Biochemist: The target is a bacterial N-acetyltransferase domain-containing protein: MSDIEIRRATADDIPAIVAMLADDPLGARRESPDDPAPYLAAFERLDRDPQQRLVVAVRNGRTVGTLQLTVIPGLSRRGATRSIVEGVRIHSEERGGGLGTQLIEWAVEESRREGCALVQLTSDATRIDAHRFYERLGFEASHVGFKLPLI

The starting binder is a nanobody: QVQLQESGGGLVQAGGSLRLSCAASGTTVSSNVMGWYRQAPGKEREFVATILSSGSTYYADSVKGRFTISRDNAKNTVYLQMNSLKPEDTAVYYCAVITGRGYGPGDSYHYWGQGTQVTVSS

Predicted complex (target, then binder):
Amino acid sequence: MSDIEIRRATADDIPAIVAMLADDPLGARRESPDDPAPYLAAFERLDRDPQQRLVVAVRNGRTVGTLQLTVIPGLSRRGATRSIVEGVRIHSEERGGGLGTQLIEWAVEESRREGCALVQLTSDATRIDAHRFYERLGFEASHVGFKLPLI
Amino acid sequence: QVQLQESGGGLVQAGGSLRLSCAASGTTVSSNVMGWYRQAPGKEREFVATILSSGSTYYADSVKGRFTISRDNAKNTVYLQMNSLKPEDTAVYYCAVITGRGYGPGDSYHYWGQGTQVTVSS
Repeated sequence: MSDIEIRRATADDIPAIVAMLADDPLGARRESPDDPAPYLAAFERLDRDPQQRLVVAVRNGRTVGTLQLTVIPGLSRRGATRSIVEGVRIHSEERGGGLGTQLIEWAVEESRREGCALVQLTSDATRIDAHRFYERLGFEASHVGFKLPLI
Repeated sequence: QVQLQESGGGLVQAGGSLRLSCAASGTTVSSNVMGWYRQAPGKEREFVATILSSGSTYYADSVKGRFTISRDNAKNTVYLQMNSLKPEDTAVYYCAVITGRGYGPGDSYHYWGQGTQVTVSS
């Protein structure tokens, strides 16, 4: 069975999502896969918010990919709505097989269904292969991201 | 400020039961994610159980079916019922409030109690 199902995450998916977040050089320093409670607390907040879509890609009953889509109403540009894609991860066994394209295409189409005029994302400045991937999918690296840590 | 006080630990024979209590002040247990963790000598602290603000509960695989987390909102107290205890359950048990924030390494996810010792003899 080679089909991929993309669906909203449930609490049962959280351990697999966290494992994928931690299975990454940057993520390994930031994540605690052995302690699900902070993630379950965050998921409870996400699941209640109609503007938040945490999704998983499932193959053969296994969670193999994830992303988080946020829909953002705006006042600018005569009330245009946009979306932000975050937390894109592919299980290591599935990398290079086109699942990343399928996930991003899903996010773009879901954004269209939500009436978004724009889909945006940011990628760590050091992830050159990710930058090339998004550019091939039609994203334009037109802006600079700034972050100010508050804690 | 949040304060958590665990009680109910002690010495028990394998196969026995204990109920731990965690009295909270400075926070409301029903409005927060509450958890139990444990640390055996020479080991890292590990997750045991959590109860979400919704009332949903989750358990580490090693304790599923034997341990039950619950709360009494009127007493502002969280419980851990531990049945069918095994020597490997021997540890200091900690109650925690989980805030769900964590941009810094290893910081501020949890407010911790003082801990209560559970010793399971064979």

Where do they meet?

Structural biologist: Mainly along the target's helix from Pro36 to Arg45, and at Asp35 just before it. The nanobody's CDR2 loop meets target Leu40 and Glu44, its framework covers Asp35 and Pro36, and CDR3 reaches Ala37, Pro38, Arg45 and Ile151. Numbering is sequential along each chain, with no antibody scheme. All structures and binding changes here are computed predictions, not measurements.

Biochemist: Should the nanobody's Ser53Gln be considered a gain-of-binding variant?

Structural biologist: No, predicted binding is about the same. Ser53 in CDR2 hydrogen-bonds to target Glu44, and glutamine keeps a link through its backbone, which may explain the tie. The parent sequence, meaning the best design so far, stays unchanged.

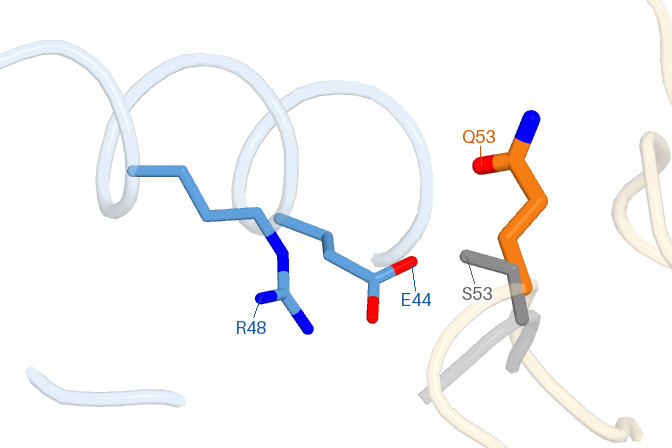
Ser53Gln beside target Glu44 and Arg48, with the old side chain gray, the new one orange and target residues blue. Here and below, any dashes link polar atoms that lie close in one sampled model; the description keeps to bonds found in a majority of the models.

Biochemist: How would you tag Ser53Thr with Ile98Val: better, worse or tie?

Structural biologist: Better, as predicted by the model, and both enter the parent sequence. Thr53 bonds to target Glu44 through both side chain and backbone. In CDR3, the smaller Val98 rests against target Ala37 and Pro38, as isoleucine does. The added bond could explain the gain, but neither swap is tested alone.

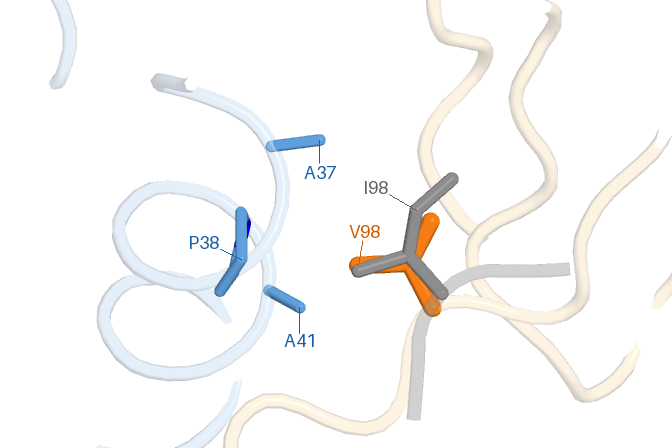
Ile98Val beside target Ala37, Pro38 and Ala41.

Biochemist: Verdict on Arg101Trp?

Structural biologist: Detrimental in the prediction, so arginine stays. Arg101 in CDR3 lies against target Arg45 despite their shared positive charge, while tryptophan only grazes it. The flexible arginine's packing may be worth more than relief from repulsion.

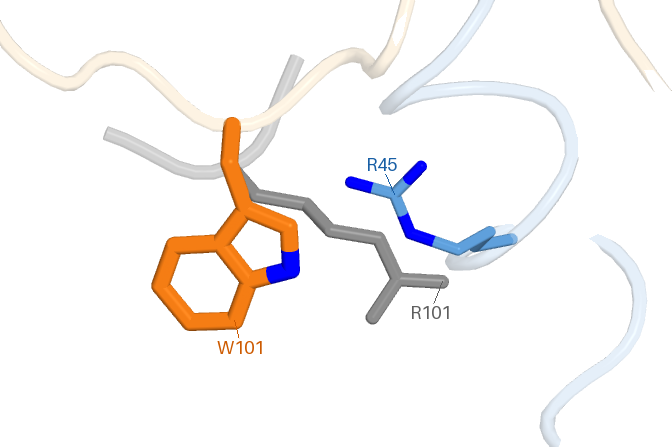
Arg101Trp beside target Arg45.

Biochemist: Does Leu52Trp gain binding?

Structural biologist: No, it is predicted to lose a great deal. Leu52 in CDR2 nestles against target Leu40 and Glu44. With tryptophan, the nanobody cannot be placed reliably, so crowding by the large ring is only a plausible inference.

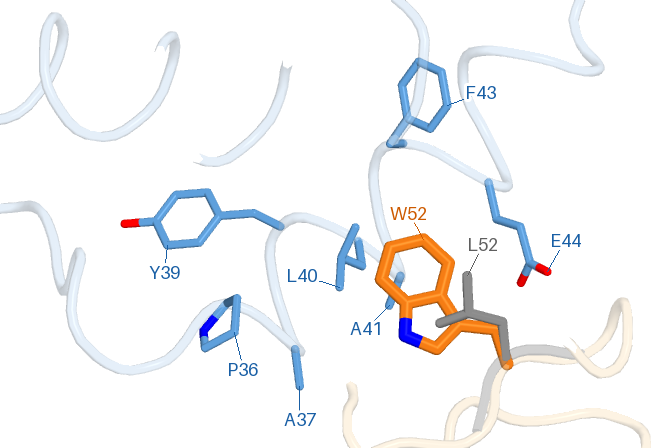
Leu52Trp laid onto the parent's pose, near target Leu40, Ala41 and Glu44.

Biochemist: Better, worse or tie for His110Asp?

Structural biologist: Better by prediction, and it is carried forward. His110 in CDR3 hydrogen-bonds to target Asp35 and touches Pro38, whereas aspartate has no lasting contact. Elsewhere, binder Tyr58 gains bonds to the side chain and backbone of target Asp12, and binder Ser54 loses its side-chain bond to target Glu44. A small resettling may be responsible, since the local contacts don't explain the gain.

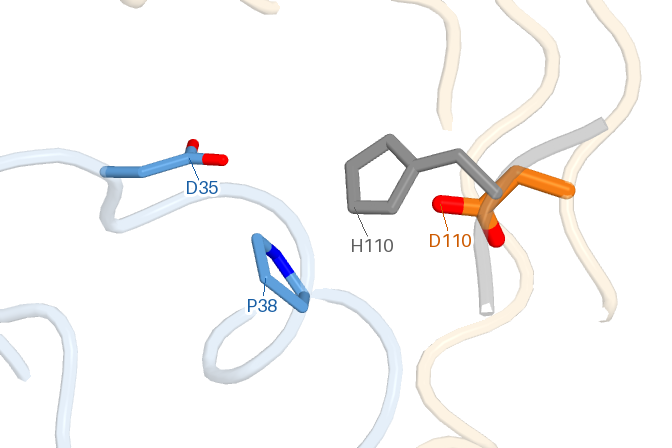
His110Asp beside target Asp35 and Pro38.

Biochemist: And the verdict on Asp107Asn?

Structural biologist: Beneficial in the model, so it joins the parent sequence. Asp107 in CDR3 has no consistent partner on the target, and asparagine just brushes target Ile151. The swap removes a charge while keeping the size, but so faint a contact explains little.

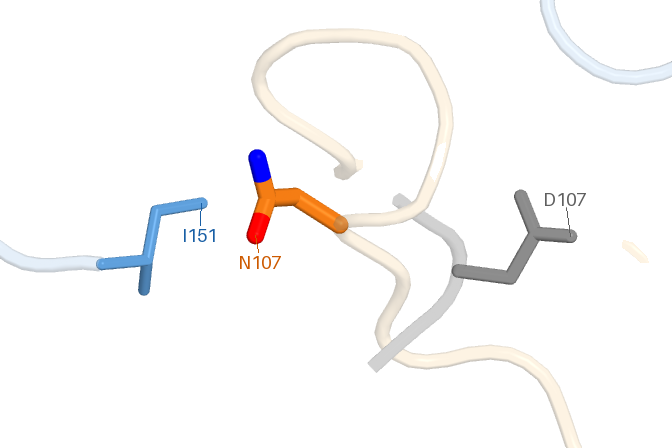
Asp107Asn near target Ile151, with the old binder laid onto the new pose.

Biochemist: Is Thr50Glu a gain-of-binding variant?

Structural biologist: No, predicted binding falls sharply. Thr50 in CDR2 sits against target Ala37, and the variant has no dependable binding position. A long, charged side chain probably fits poorly against that small, nonpolar residue.

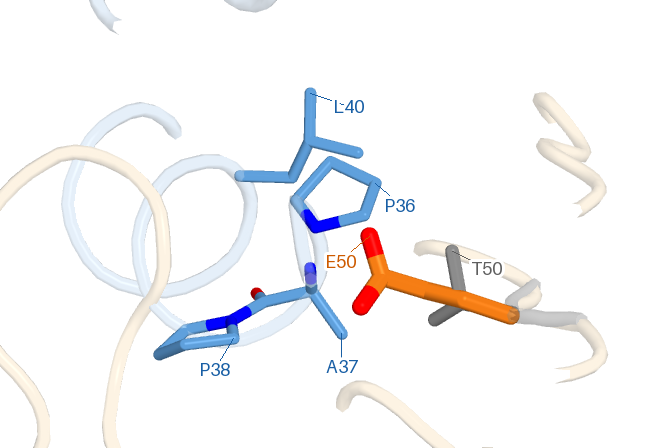
Thr50Glu laid onto the parent's pose, near target Pro36, Ala37, Pro38 and Leu40.

Biochemist: Which tag does Ser54Tyr get?

Structural biologist: Worse, in the prediction. The backbone of Ser54 in CDR2 hydrogen-bonds to target Glu44. Tyrosine loses that bond and only skims target Glu44 and Arg48, suggesting that its bulk keeps the loop from settling close.

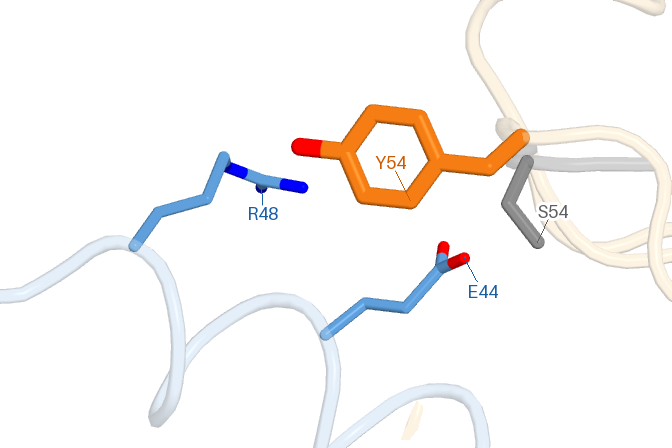
Ser54Tyr beside target Glu44 and Arg48.

Biochemist: Verdict on Gly100Asp?

Structural biologist: Strongly detrimental to predicted binding. Gly100 in CDR3 bonds through its backbone to target Arg45. Aspartate still touches that arginine, but the bond disappears, as does the one from binder Thr99. Binder Phe47 also leaves target Ala37. Opposite charges look attractive, yet the close backbone approach that glycine allows seems to matter more.

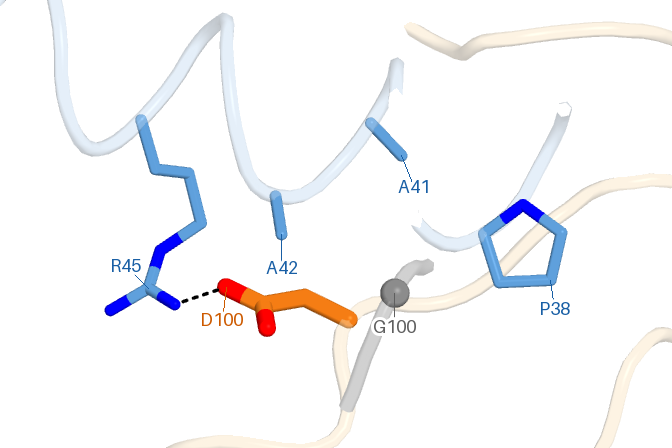
Gly100Asp beside target Pro38, Ala41, Ala42 and Arg45.

Biochemist: Does Gly100Asp gain binding when paired with Gly102Thr?

Structural biologist: No, the predicted loss is large. Gly100's bond to target Arg45 and Gly102's faint touch on target Ile151 give way to no stable contact. Binder Thr99, Tyr103 and Pro105 also lose their holds on target Arg45, Ile151 and Arg30, respectively. Gly100Asp fares badly alone, so the threonine's share is unclear.

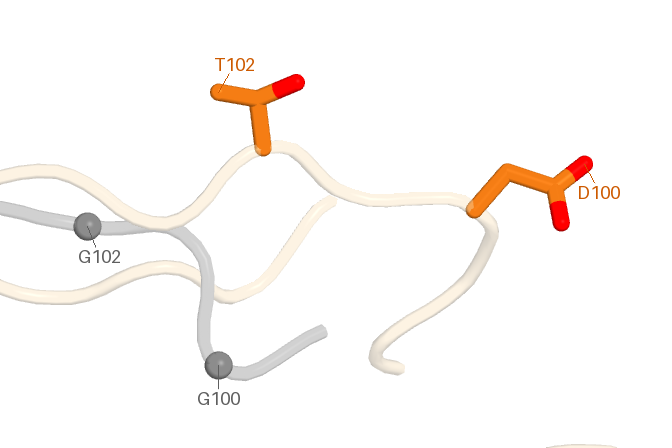
Gly100Asp and Gly102Thr, with the old binder laid onto the new pose and no target residue close enough to draw.

Biochemist: How would you tag Thr53Asp with Gly100Tyr?

Structural biologist: Far worse in the model. Asp53 gives up threonine's bonds to target Glu44 and scarcely reaches Ala41, while Tyr100 trades the bond to target Arg45 for contact with Ile151. The nanobody shifts, bringing its own Glu44 near the like-charged target Asp34 and taking its Phe47 off target Asp35 and Ala37. Repulsion at 53 and bulk at 100 could both contribute.

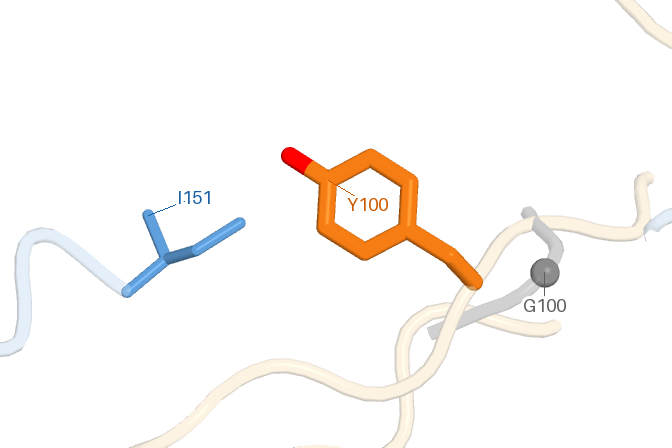
Gly100Tyr near target Ile151, with the old binder laid onto the new pose.

Biochemist: Your verdict on Thr28Ile with Tyr103Asp?

Structural biologist: Detrimental, as computed. Position 28 in CDR1 has no regular target contact with either residue. Asp103 in CDR3 still touches target Ile151, but binder Tyr109 loses Ile151 and binder Pro105 loses target Arg30. An aromatic ring may support this patch better than a charge does, though the two swaps can't be separated.

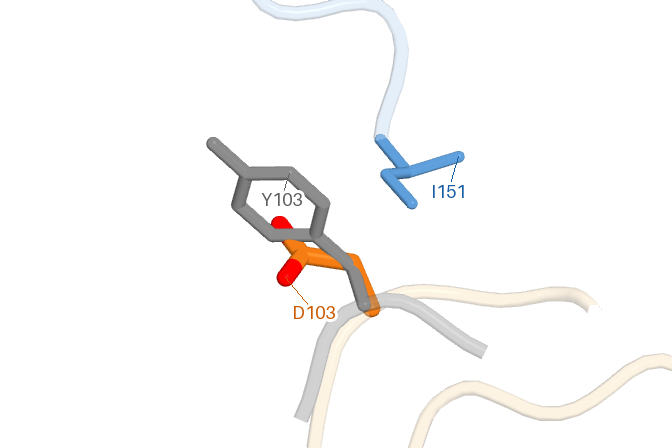
Tyr103Asp beside target Ile151.

Biochemist: Should Thr50Glu with Leu52Asn count as a gain?

Structural biologist: No, modelled binding is far poorer. The parent's Thr50 and Leu52 cover target Ala37, Leu40 and Glu44, while this more polar pair yields no trustworthy placement. Thr50Glu does that alone, so this says little about asparagine.

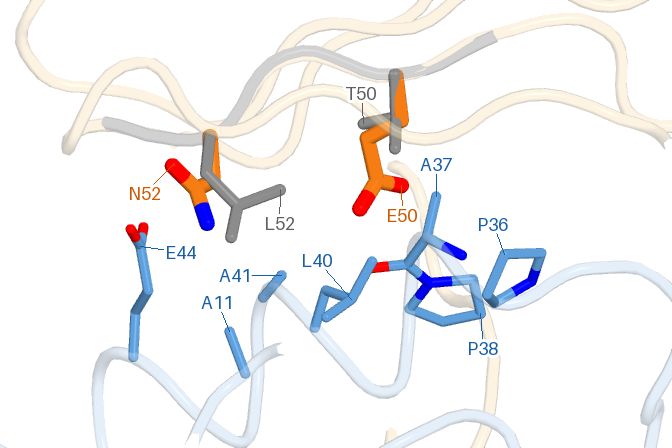
Thr50Glu and Leu52Asn laid onto the parent's pose, near target Ala37, Leu40 and Glu44.

Biochemist: Better, worse or tie for Leu52Val with Tyr109Gln?

Structural biologist: Worse, by prediction. The shorter Val52 keeps target Leu40 but misses Glu44, and Gln109 in CDR3 loses tyrosine's contact with target Ile151. Binder Phe47, Ser54 and Tyr58 also lose links to target Ala37, Glu44 and Ala11, respectively. Reduced packing at either swapped position could be the cause.

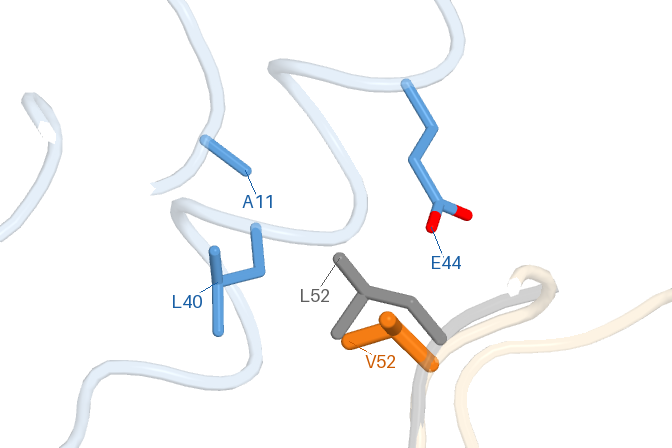
Leu52Val beside target Ala11, Leu40 and Glu44.

Biochemist: Verdict on Leu52Gln with Thr99Glu?

Structural biologist: Detrimental in the model. Glu99 in CDR3 keeps the backbone bond to target Arg45 and adds a salt bridge, but binder Gly100 loses its bond there. Gln52 holds target Leu40 without Glu44, and binder Ser54 and Tyr58 lose the same links as in the valine variant. The salt bridge apparently cannot offset these losses, whichever swap causes them.

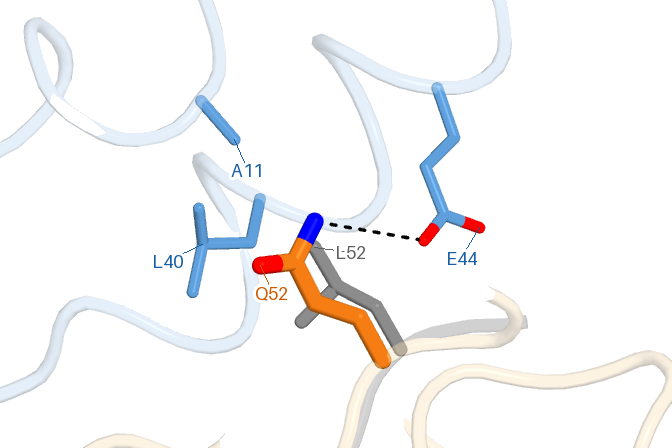
Leu52Gln beside target Ala11, Leu40 and Glu44.

Biochemist: Should Gly100Asn be considered a gain-of-binding variant?

Structural biologist: No, predicted binding drops steeply. Asn100 lies against target Arg45, but the backbone bonds from binder positions 99 and 100 vanish, and binder Tyr58 loses a bond to target Asp12. New contacts from binder Ser54, Ser108 and Tyr109 don't compensate. Since neutral asparagine fares like aspartate, the likely trouble is having a side chain here at all.

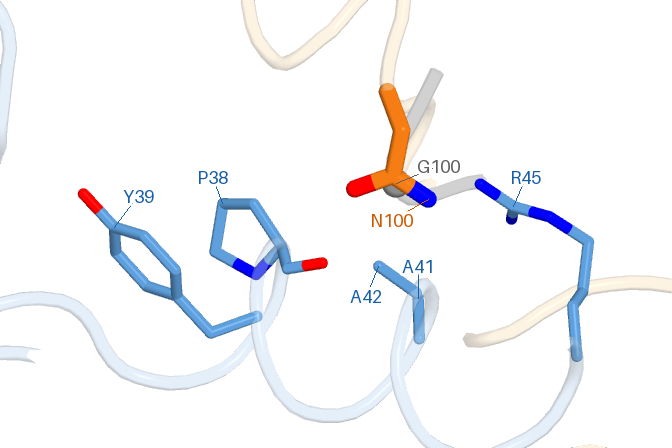
Gly100Asn beside target Pro38, Ala41, Ala42 and Arg45.

Biochemist: Which design comes out best overall?

Structural biologist: The one carrying Ser53Thr, Ile98Val, Asp107Asn and His110Asp. Its predicted binding is far better than the starting nanobody's, and its interface is modelled with confidence.

Its sequence is: QVQLQESGGGLVQAGGSLRLSCAASGTTVSSNVMGWYRQAPGKEREFVATILTSGSTYYADSVKGRFTISRDNAKNTVYLQMNSLKPEDTAVYYCAVVTGRGYGPGNSYDYWGQGTQVTVSS

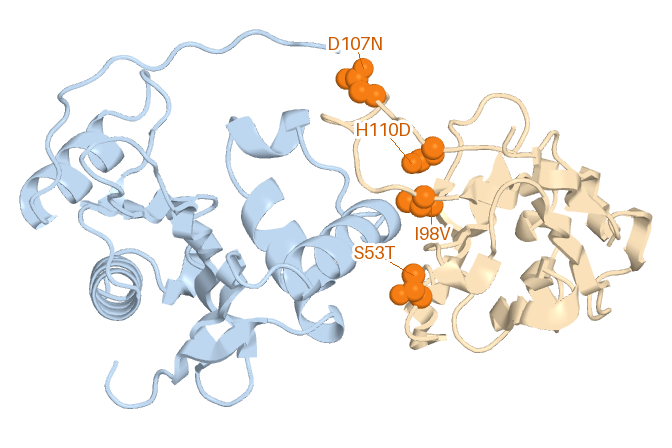
The final complex, with the target pale blue, the binder pale orange and side chains that differ from the start as orange spheres.

Biochemist: So what does this target want from a binder?

Structural biologist: The predictions favor a close fit along its helix, with hydrogen bonds to target Glu44 and Arg45. Small hydroxyl-bearing residues, binder Thr53 and Ser54, serve the glutamate, while the backbones of Thr99 and Gly100 hold the arginine. Moderately sized, uncharged side chains, binder Thr50, Leu52 and Val98, cover target Ala37, Pro38 and Leu40.

Around that core, the favored design uses aromatic rings: binder Tyr37 and Phe47 at target Asp35, Tyr58 at target Ala11 and Asp12, and Tyr103 and Tyr109 at target Ile151. The predictions also prefer binder Arg101 to tryptophan, and favor Asn107 and Asp110 for reasons their contacts leave unclear. They argue against replacing Gly100, putting large rings at 52 or 54, or placing glutamate at 50. Shorter or polar residues at 52 also look unfavorable, though they appear only alongside other swaps.